# Fitting a nanobody to the helical face of an Enterobacterales toxin

The surface this nanobody covers is a mostly helical face of a toxin from Enterobacterales, where acidic side chains lie among an exposed tryptophan and other hydrophobic residues. Structures and outcomes here are all computed, not measured: each change is judged by how a model rates the predicted interface.

Target sequence: MKEINLTPKANEDLEDIWSYSQENFGVVKADDYISRFSDIFDVLATHEIGSLRPELGEHIFSLPIEKHVIFFIPSDTAITVIRILNQSQDVLRHLVWR

Starting nanobody: QVQLQESGGGLVQAGGSLRLSCAASGSTSGIFRTGWYRQAPGKEREFVAAIFSSGSTKYRDSVKGRFTISRDNAKNTVYLQMNSLKPEDTAVYYCAAFDLGIPASAHYWGQGTQVTVSS

This is the structural model for those sequences.
Amino acid sequence: MKEINLTPKANEDLEDIWSYSQENFGVVKADDYISRFSDIFDVLATHEIGSLRPELGEHIFSLPIEKHVIFFIPSDTAITVIRILNQSQDVLRHLVWR
Amino acid sequence: QVQLQESGGGLVQAGGSLRLSCAASGSTSGIFRTGWYRQAPGKEREFVAAIFSSGSTKYRDSVKGRFTISRDNAKNTVYLQMNSLKPEDTAVYYCAAFDLGIPASAHYWGQGTQVTVSS
Repeated sequence: MKEINLTPKANEDLEDIWSYSQENFGVVKADDYISRFSDIFDVLATHEIGSLRPELGEHIFSLPIEKHVIFFIPSDTAITVIRILNQSQDVLRHLVWR
Repeated sequence: QVQLQESGGGLVQAGGSLRLSCAASGSTSGIFRTGWYRQAPGKEREFVAAIFSSGSTKYRDSVKGRFTISRDNAKNTVYLQMNSLKPEDTAVYYCAAFDLGIPASAHYWGQGTQVTVSS
């Protein structure tokens, strides 16, 4: 089972997602939505899933979840989540981390 | 498991100040967000303020500029400084923490502390 690491930018993405959800749908729905990321991170830690995205950079994978896409770089021991972007965002314009 | 204990509530005159404390114990390393919520009689519980593990903060619009959320990591305690209190701030205030754990997230709630603002 691999360790899940979030970059500072990925953490910021989660905070922004919670804030948007809280402002528009309330705290209960915001917490529920963020909880789905915990569930999918568990799947990423235990299964090899996601799509390779070579056009975005070496070893970058993506996995859609709800209205967002998780971008990550796997290694032998860890999954590094680099960004979590809305499905409607221009990925090449927004895929900046650290 | 995380246990939360609020303190600092009480009766205060309008325009006055109170500081609420939320002491956390147990396994706190996975906490993504700690926040304050309030519920007045006959109303739904509403968000007041939150502080994220990063240190970022968010506030309900009606309390911005009057309330400040902060954290003392050495004491594992989150504070809500409430200034310029108004009668409409009267409520039971709850501390809540959201643990973004793997494999599962969890919510933890304190028991609540009464804040009463008299005119």

Numbering is sequential along each chain, with no antibody scheme. Every swap is in the binder and is made on the current lead, the best design so far.

## CDR2 and the acidic patch

The first design is p.Ser56Arg, replacing a CDR2 serine that hydrogen bonds to target Glu15. It ranks higher and becomes the current lead. Arginine forms salt bridges with target Glu15 and Asp16 and hydrogen bonds to the Glu12 backbone, while binder Lys58 gains a salt bridge to target Glu23. A long, positive side chain probably suits this cluster of carboxylates.

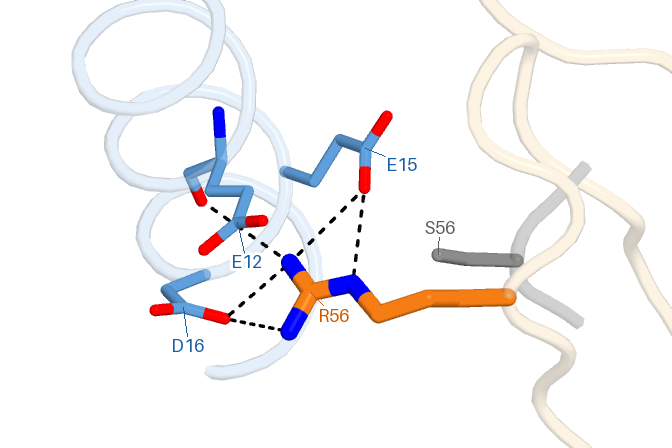
p.Ser56Arg beside target Glu12, Glu15 and Asp16, with the old side chain gray, the new one orange and target residues blue. Throughout, dashed lines are the polar contacts of just the one model drawn; the text follows the consensus of the predictions, so the two can differ.

Binder Lys58, which lies against target Ser19 as well as pairing with Glu23, changes in p.Lys58Tyr. The modelled interaction gets weaker. Tyrosine trades those contacts for target Trp18, and binder Phe47 loses touch with target Gln22, suggesting that the ring crowds its neighbours.

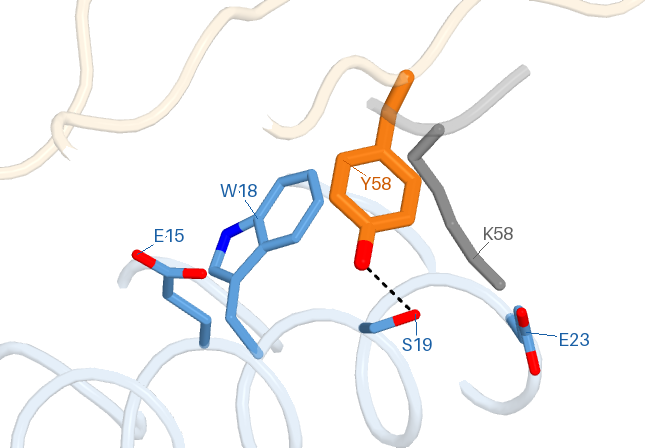
p.Lys58Tyr with target Glu15, Trp18, Ser19 and Glu23.

## Around target Trp18 and Asp31

In CDR1, p.Arg33Asn replaces an arginine that rests on target Trp18 and forms a salt bridge with Asp31. This is a poorer predicted binder. Asparagine finds no lasting partner, the pose shifts, and binder Phe32 leaves target Leu14 and Glu15. The side chain is probably too short and polar to cover the tryptophan.

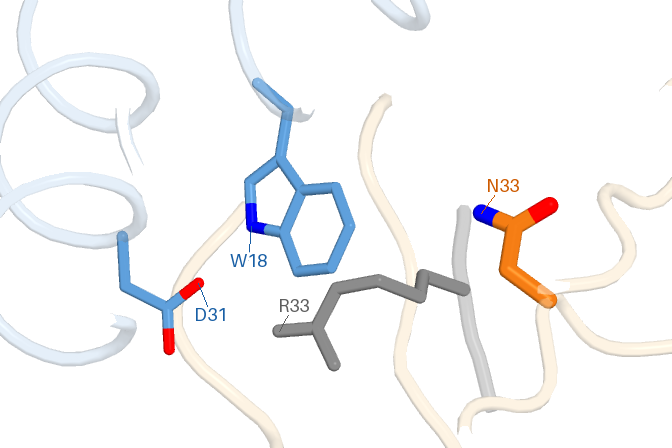
p.Arg33Asn with target Trp18 and Asp31.

The same arginine, spanning target Trp18 and Asp31, changes in p.Arg33Tyr. This design outperforms the current lead in silico and replaces it. Tyrosine lies against both residues and hydrogen bonds to Asp31, while binder Phe32 gains target Ile34. Nonpolar packing may matter more here than charge.

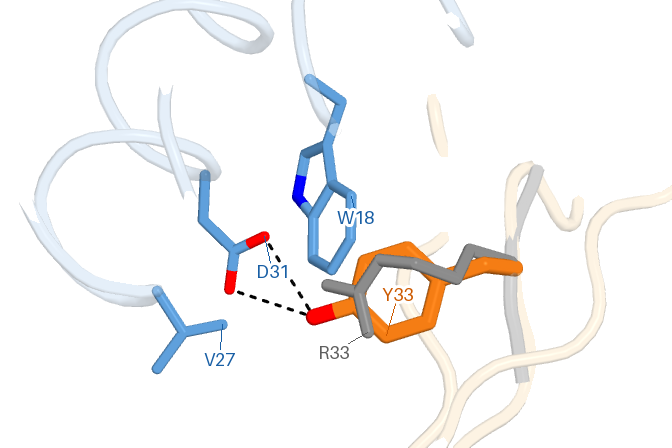
p.Arg33Tyr with target Trp18, Val27 and Asp31.

In CDR3, p.Phe98Asn replaces a ring sitting against target Asp31 and Ile34. The design ranks lower. Asparagine hydrogen bonds to Asp31 but no longer reaches Ile34, and binder Ser105 loses its bond to target Ser35. The new polar contact apparently cannot repay the lost hydrophobic cover.

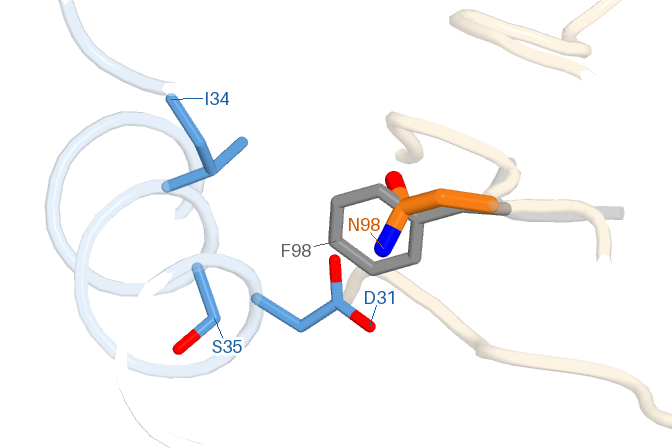
p.Phe98Asn with target Asp31, Ile34 and Ser35.

Next, p.Lys58Thr shortens a lysine that now touches target Trp18 and Ser19 and pairs with Glu23. The ranking hardly moves, so lysine stays. Threonine keeps only the Trp18 contact, which implies that the salt bridge contributes little.

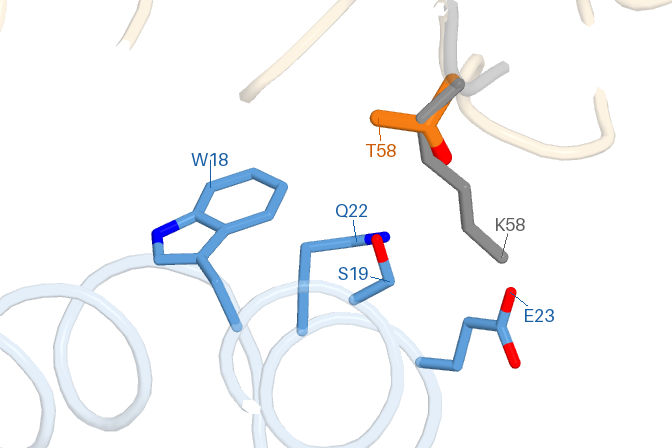
p.Lys58Thr with target Trp18, Ser19, Gln22 and Glu23.

With p.Tyr33Leu, an aliphatic side chain replaces the ring that covers target Trp18 and bonds to Asp31. Predicted binding is about the same, and tyrosine is retained. Leucine contacts only Trp18, so nonpolar contact with the tryptophan looks like this position's main job.

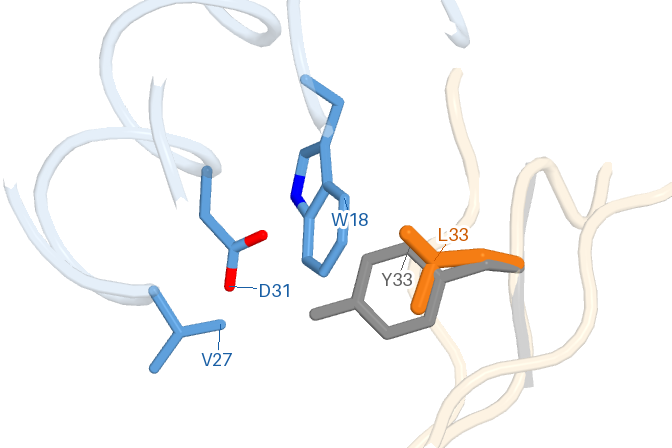
p.Tyr33Leu with target Trp18, Val27 and Asp31.

## Hydrophobic contacts across the loops

One design combines p.Phe52His and p.Ile102Trp. The phenylalanine lies on target Glu15 and Trp18, and the isoleucine on target Ile4, Phe41 and Asp42. The result is a far poorer predicted binder. It cannot be placed reliably on the target, so there are no new contacts to read. Histidine may be too polar or tryptophan too large, but the effects cannot be separated.

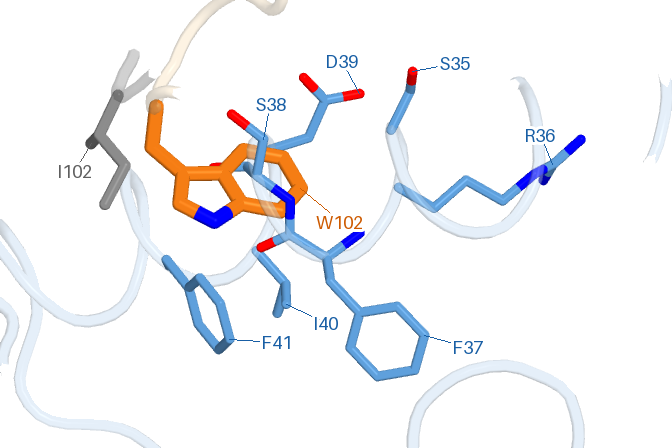
p.Ile102Trp laid onto the earlier design's pose, with target residues Ser35 through Phe41.

Back in CDR1, p.Phe32Leu alters a residue that touches target Leu14, Glu15, Trp18 and Ile34. The design is predicted to bind more weakly. Leucine holds on to Trp18 alone, so the broader ring is probably needed to span this patch.

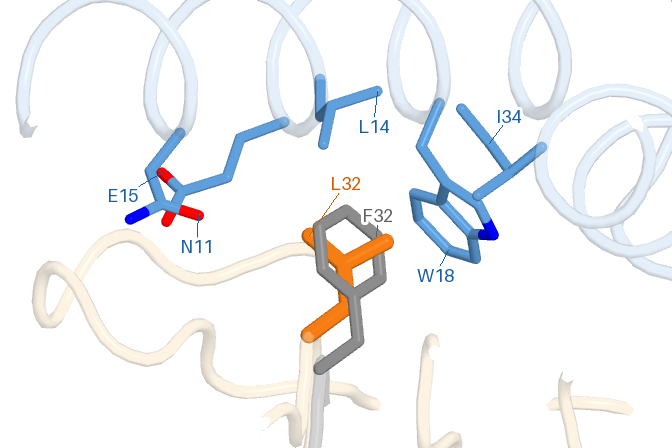
p.Phe32Leu with target Asn11, Leu14, Glu15, Trp18 and Ile34.

## The CDR2 and CDR3 flanks

Another design pairs p.Arg56Gly with p.Pro103Gly. The arginine engages target Glu12, Glu15 and Asp16, and the proline rests on target Asp42. The pair underperforms in silico. Binder Gly56 only grazes Glu15, Gly103 makes backbone hydrogen bonds to target Ser38, and binder Ile102 loses target Phe41. Lost salt bridges, a looser loop or both could be responsible.

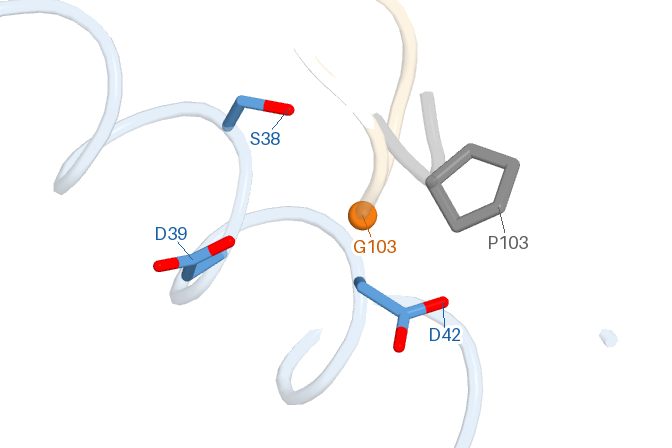
p.Pro103Gly with target Ser38, Asp39 and Asp42.

The swaps p.Lys58Asn and p.Ser105Ala also come together. The lysine contacts target Trp18, Ser19 and Glu23, and the serine hydrogen bonds to target Ser35. The modelled interaction gets stronger, and both swaps enter the current lead. Asparagine keeps Trp18 and hydrogen bonds to target Gln22 and Glu23, alanine sits against Ser35, and binder Ala50 now meets Trp18. A closer fit is plausible, though neither swap can be credited alone.

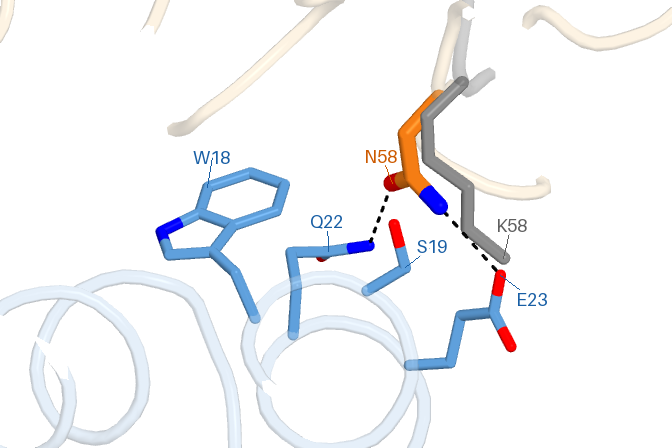
p.Lys58Asn with target Trp18, Ser19, Gln22 and Glu23.

In p.His107Ser, the outgoing CDR3 histidine touches target Asp31 and hydrogen bonds to it. The design ranks about level and is not carried forward. Serine makes no consistent contact, suggesting that the histidine's bond is dispensable.

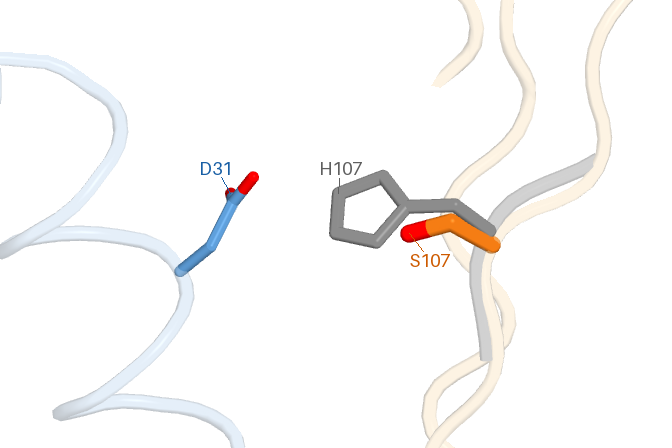
p.His107Ser with target Asp31.

The swap p.Arg56Lys changes the cation that pairs with target Glu15 and Asp16 and reaches Glu12. Modelled binding is essentially unchanged, so arginine remains. Lysine keeps the Asp16 salt bridge, while binder Ser53 gains hydrogen bonds to target Asn11 and Glu15. Either positive side chain seems to serve.

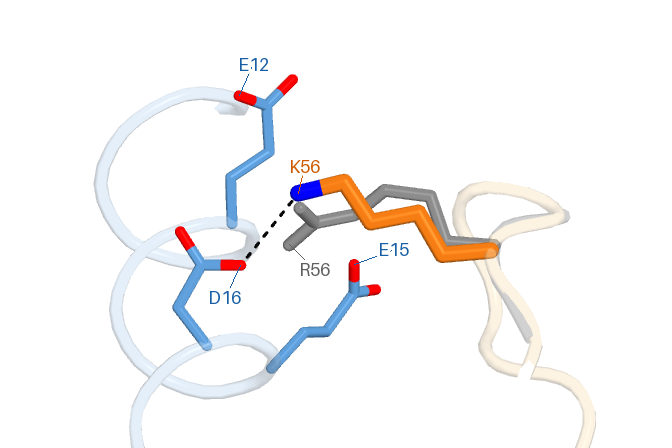
p.Arg56Lys with target Glu12, Glu15 and Asp16.

With p.Asn58His, the residue replaced touches target Trp18 and bonds to Gln22 and Glu23. This design ranks below the current lead. Histidine lies against target Trp18 and Ser19 without those hydrogen bonds, and binder Phe47 and Ala50 lose Gln22 and Trp18 respectively. As with tyrosine here, a ring appears to disturb nearby packing.

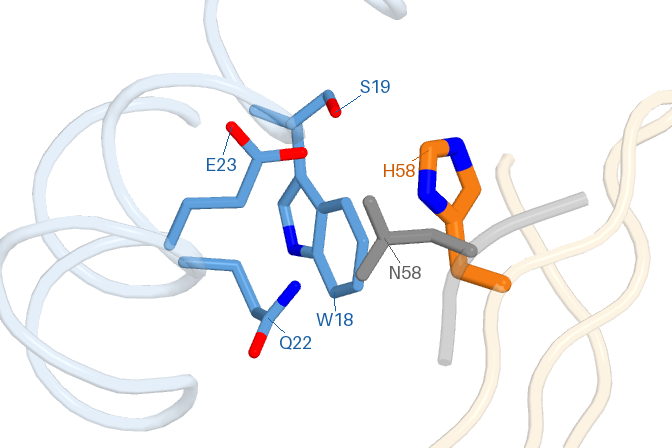
p.Asn58His with target Trp18, Ser19, Gln22 and Glu23.

Two alanines change in p.Ala50Tyr and p.Ala104Arg, the first sitting against target Trp18 and the second just brushing target Ser38. Predicted binding weakens. Tyrosine still meets Trp18 and arginine stays peripheral, but binder Asn58 loses Trp18, and both it and Phe47 lose target Gln22. Crowding by tyrosine is plausible, although the arginine may contribute.

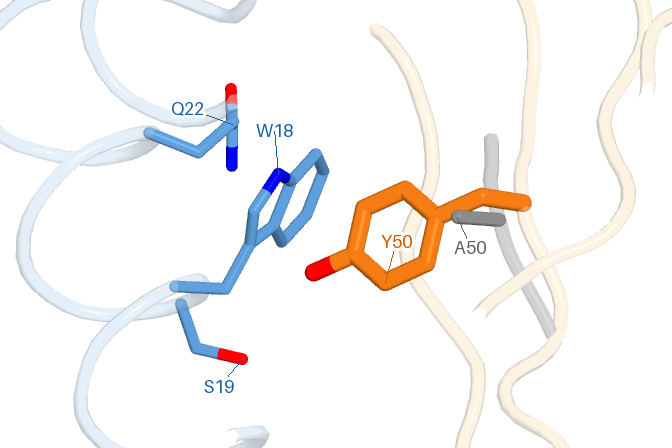
p.Ala50Tyr with target Trp18, Ser19 and Gln22.

On its own, p.Ala104Thr replaces the alanine that skims target Ser38. There is no clear change in rank, and alanine stays. Threonine is just as marginal a contact, probably because this position lies at the rim.

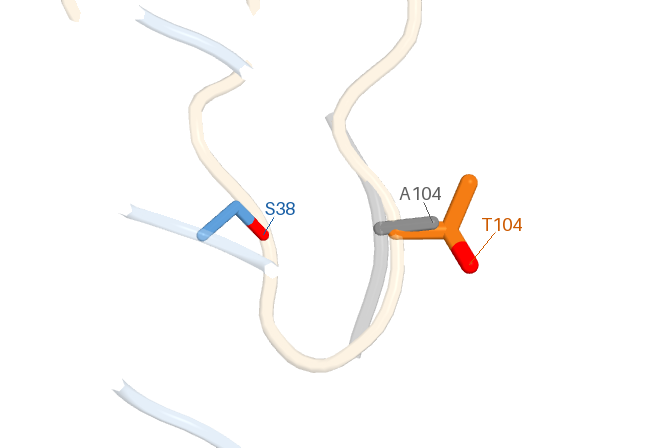
p.Ala104Thr with target Ser38.

Next door, p.Pro103Glu replaces the proline resting on target Asp42. The design performs comparably in silico and is not adopted. Glutamate scarcely reaches Asp42, binder Ile102 loses target Ile4, Phe41 and Asp42, and binder Leu100 gains a backbone hydrogen bond to target Ser38. The contacts do not explain why such losses cost so little.

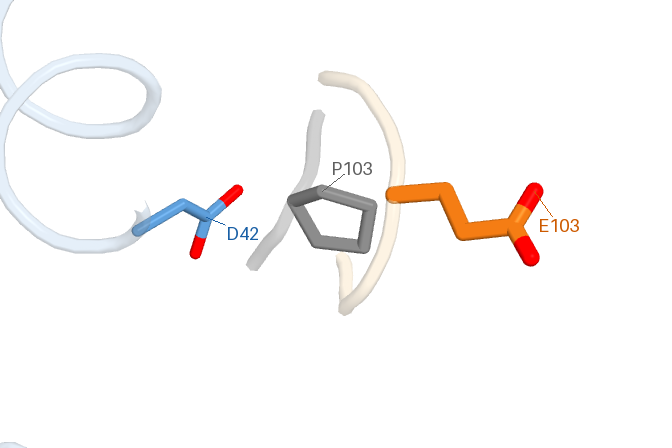
p.Pro103Glu with target Asp42.

## Partners of target Asp31 and Trp18

The histidine bonded to target Asp31 changes again in p.His107Thr. This is a similar predicted binder, and the current lead stands. Like serine, threonine has no stable partner, again suggesting that the position adds little.

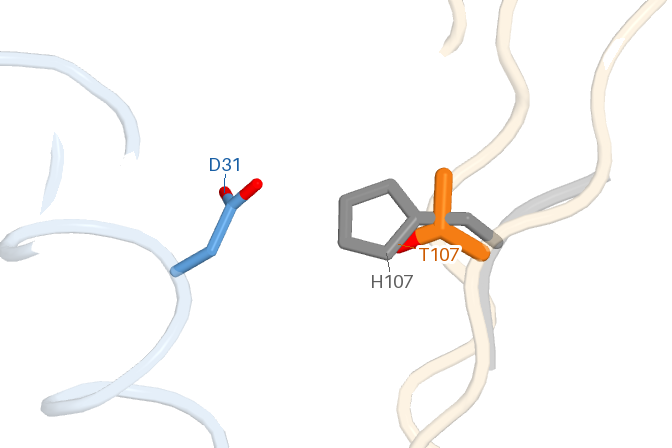
p.His107Thr with target Asp31.

The pair p.Tyr33Lys and p.Asn58Leu alters residues that both touch target Trp18, with tyrosine bonding to target Asp31 and asparagine to Gln22 and Glu23. The design ranks far lower. Both new side chains still meet Trp18, and lysine forms a salt bridge with Asp31, but the bonds to Gln22 and Glu23 vanish and binder Ala50 leaves Trp18. Burying a charge and losing those bonds may each be costly, though their shares are unknown.

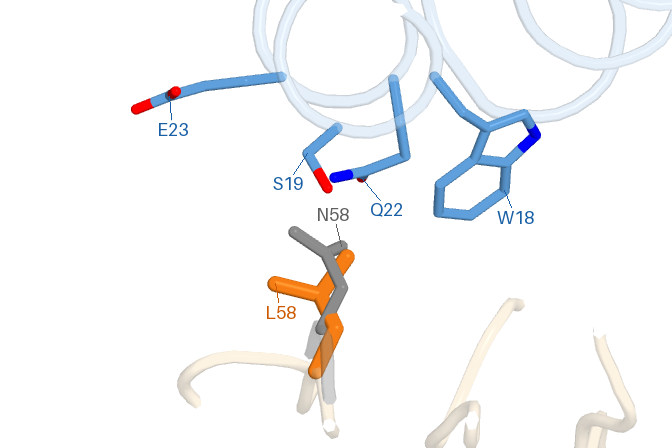
p.Asn58Leu with target Trp18, Ser19, Gln22 and Glu23.

## The whole interface

The best design overall carries p.Arg33Tyr, p.Ser56Arg, p.Lys58Asn and p.Ser105Ala. It ranks far above the starting nanobody, and its interface is predicted with confidence.

Final nanobody: QVQLQESGGGLVQAGGSLRLSCAASGSTSGIFYTGWYRQAPGKEREFVAAIFSSGRTNYRDSVKGRFTISRDNAKNTVYLQMNSLKPEDTAVYYCAAFDLGIPAAAHYWGQGTQVTVSS

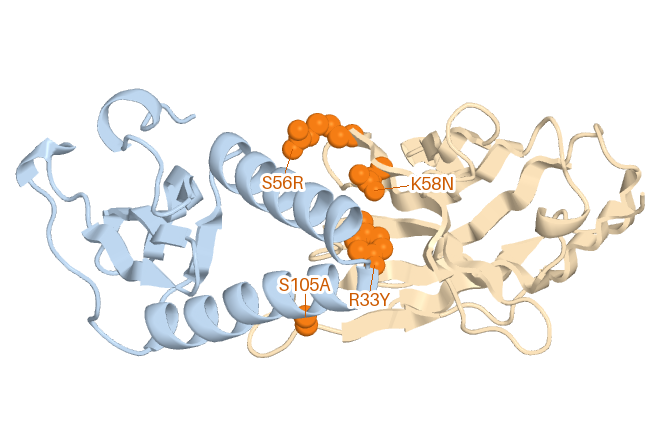
The final complex, with the target pale blue, the binder pale orange and side chains that differ from the start as orange spheres.

The predictions favor a binder that surrounds target Trp18 and Ile34 with nonpolar surface. That means phenylalanine at binder positions 32 and 98 and tyrosine or leucine at 33, alongside Phe47 and Phe52, neither of which is tested alone. They also favor arginine or lysine at binder position 56, facing the acidic patch at target Glu15 and Asp16. At position 58, a compact polar residue that bonds to target Gln22 and Glu23 does best, in the form of asparagine paired with binder Ala105.

Binder positions 103, 104 and 107 tolerate the single swaps tried. The predictions disfavor rings at 58, a short polar residue at 33 or 98, and a smaller side chain at 32. On the less certain evidence of paired swaps, they also favor keeping binder Ala50 small, leaving Phe52 and Ile102 alone, and avoiding lysine at 33 together with leucine at 58.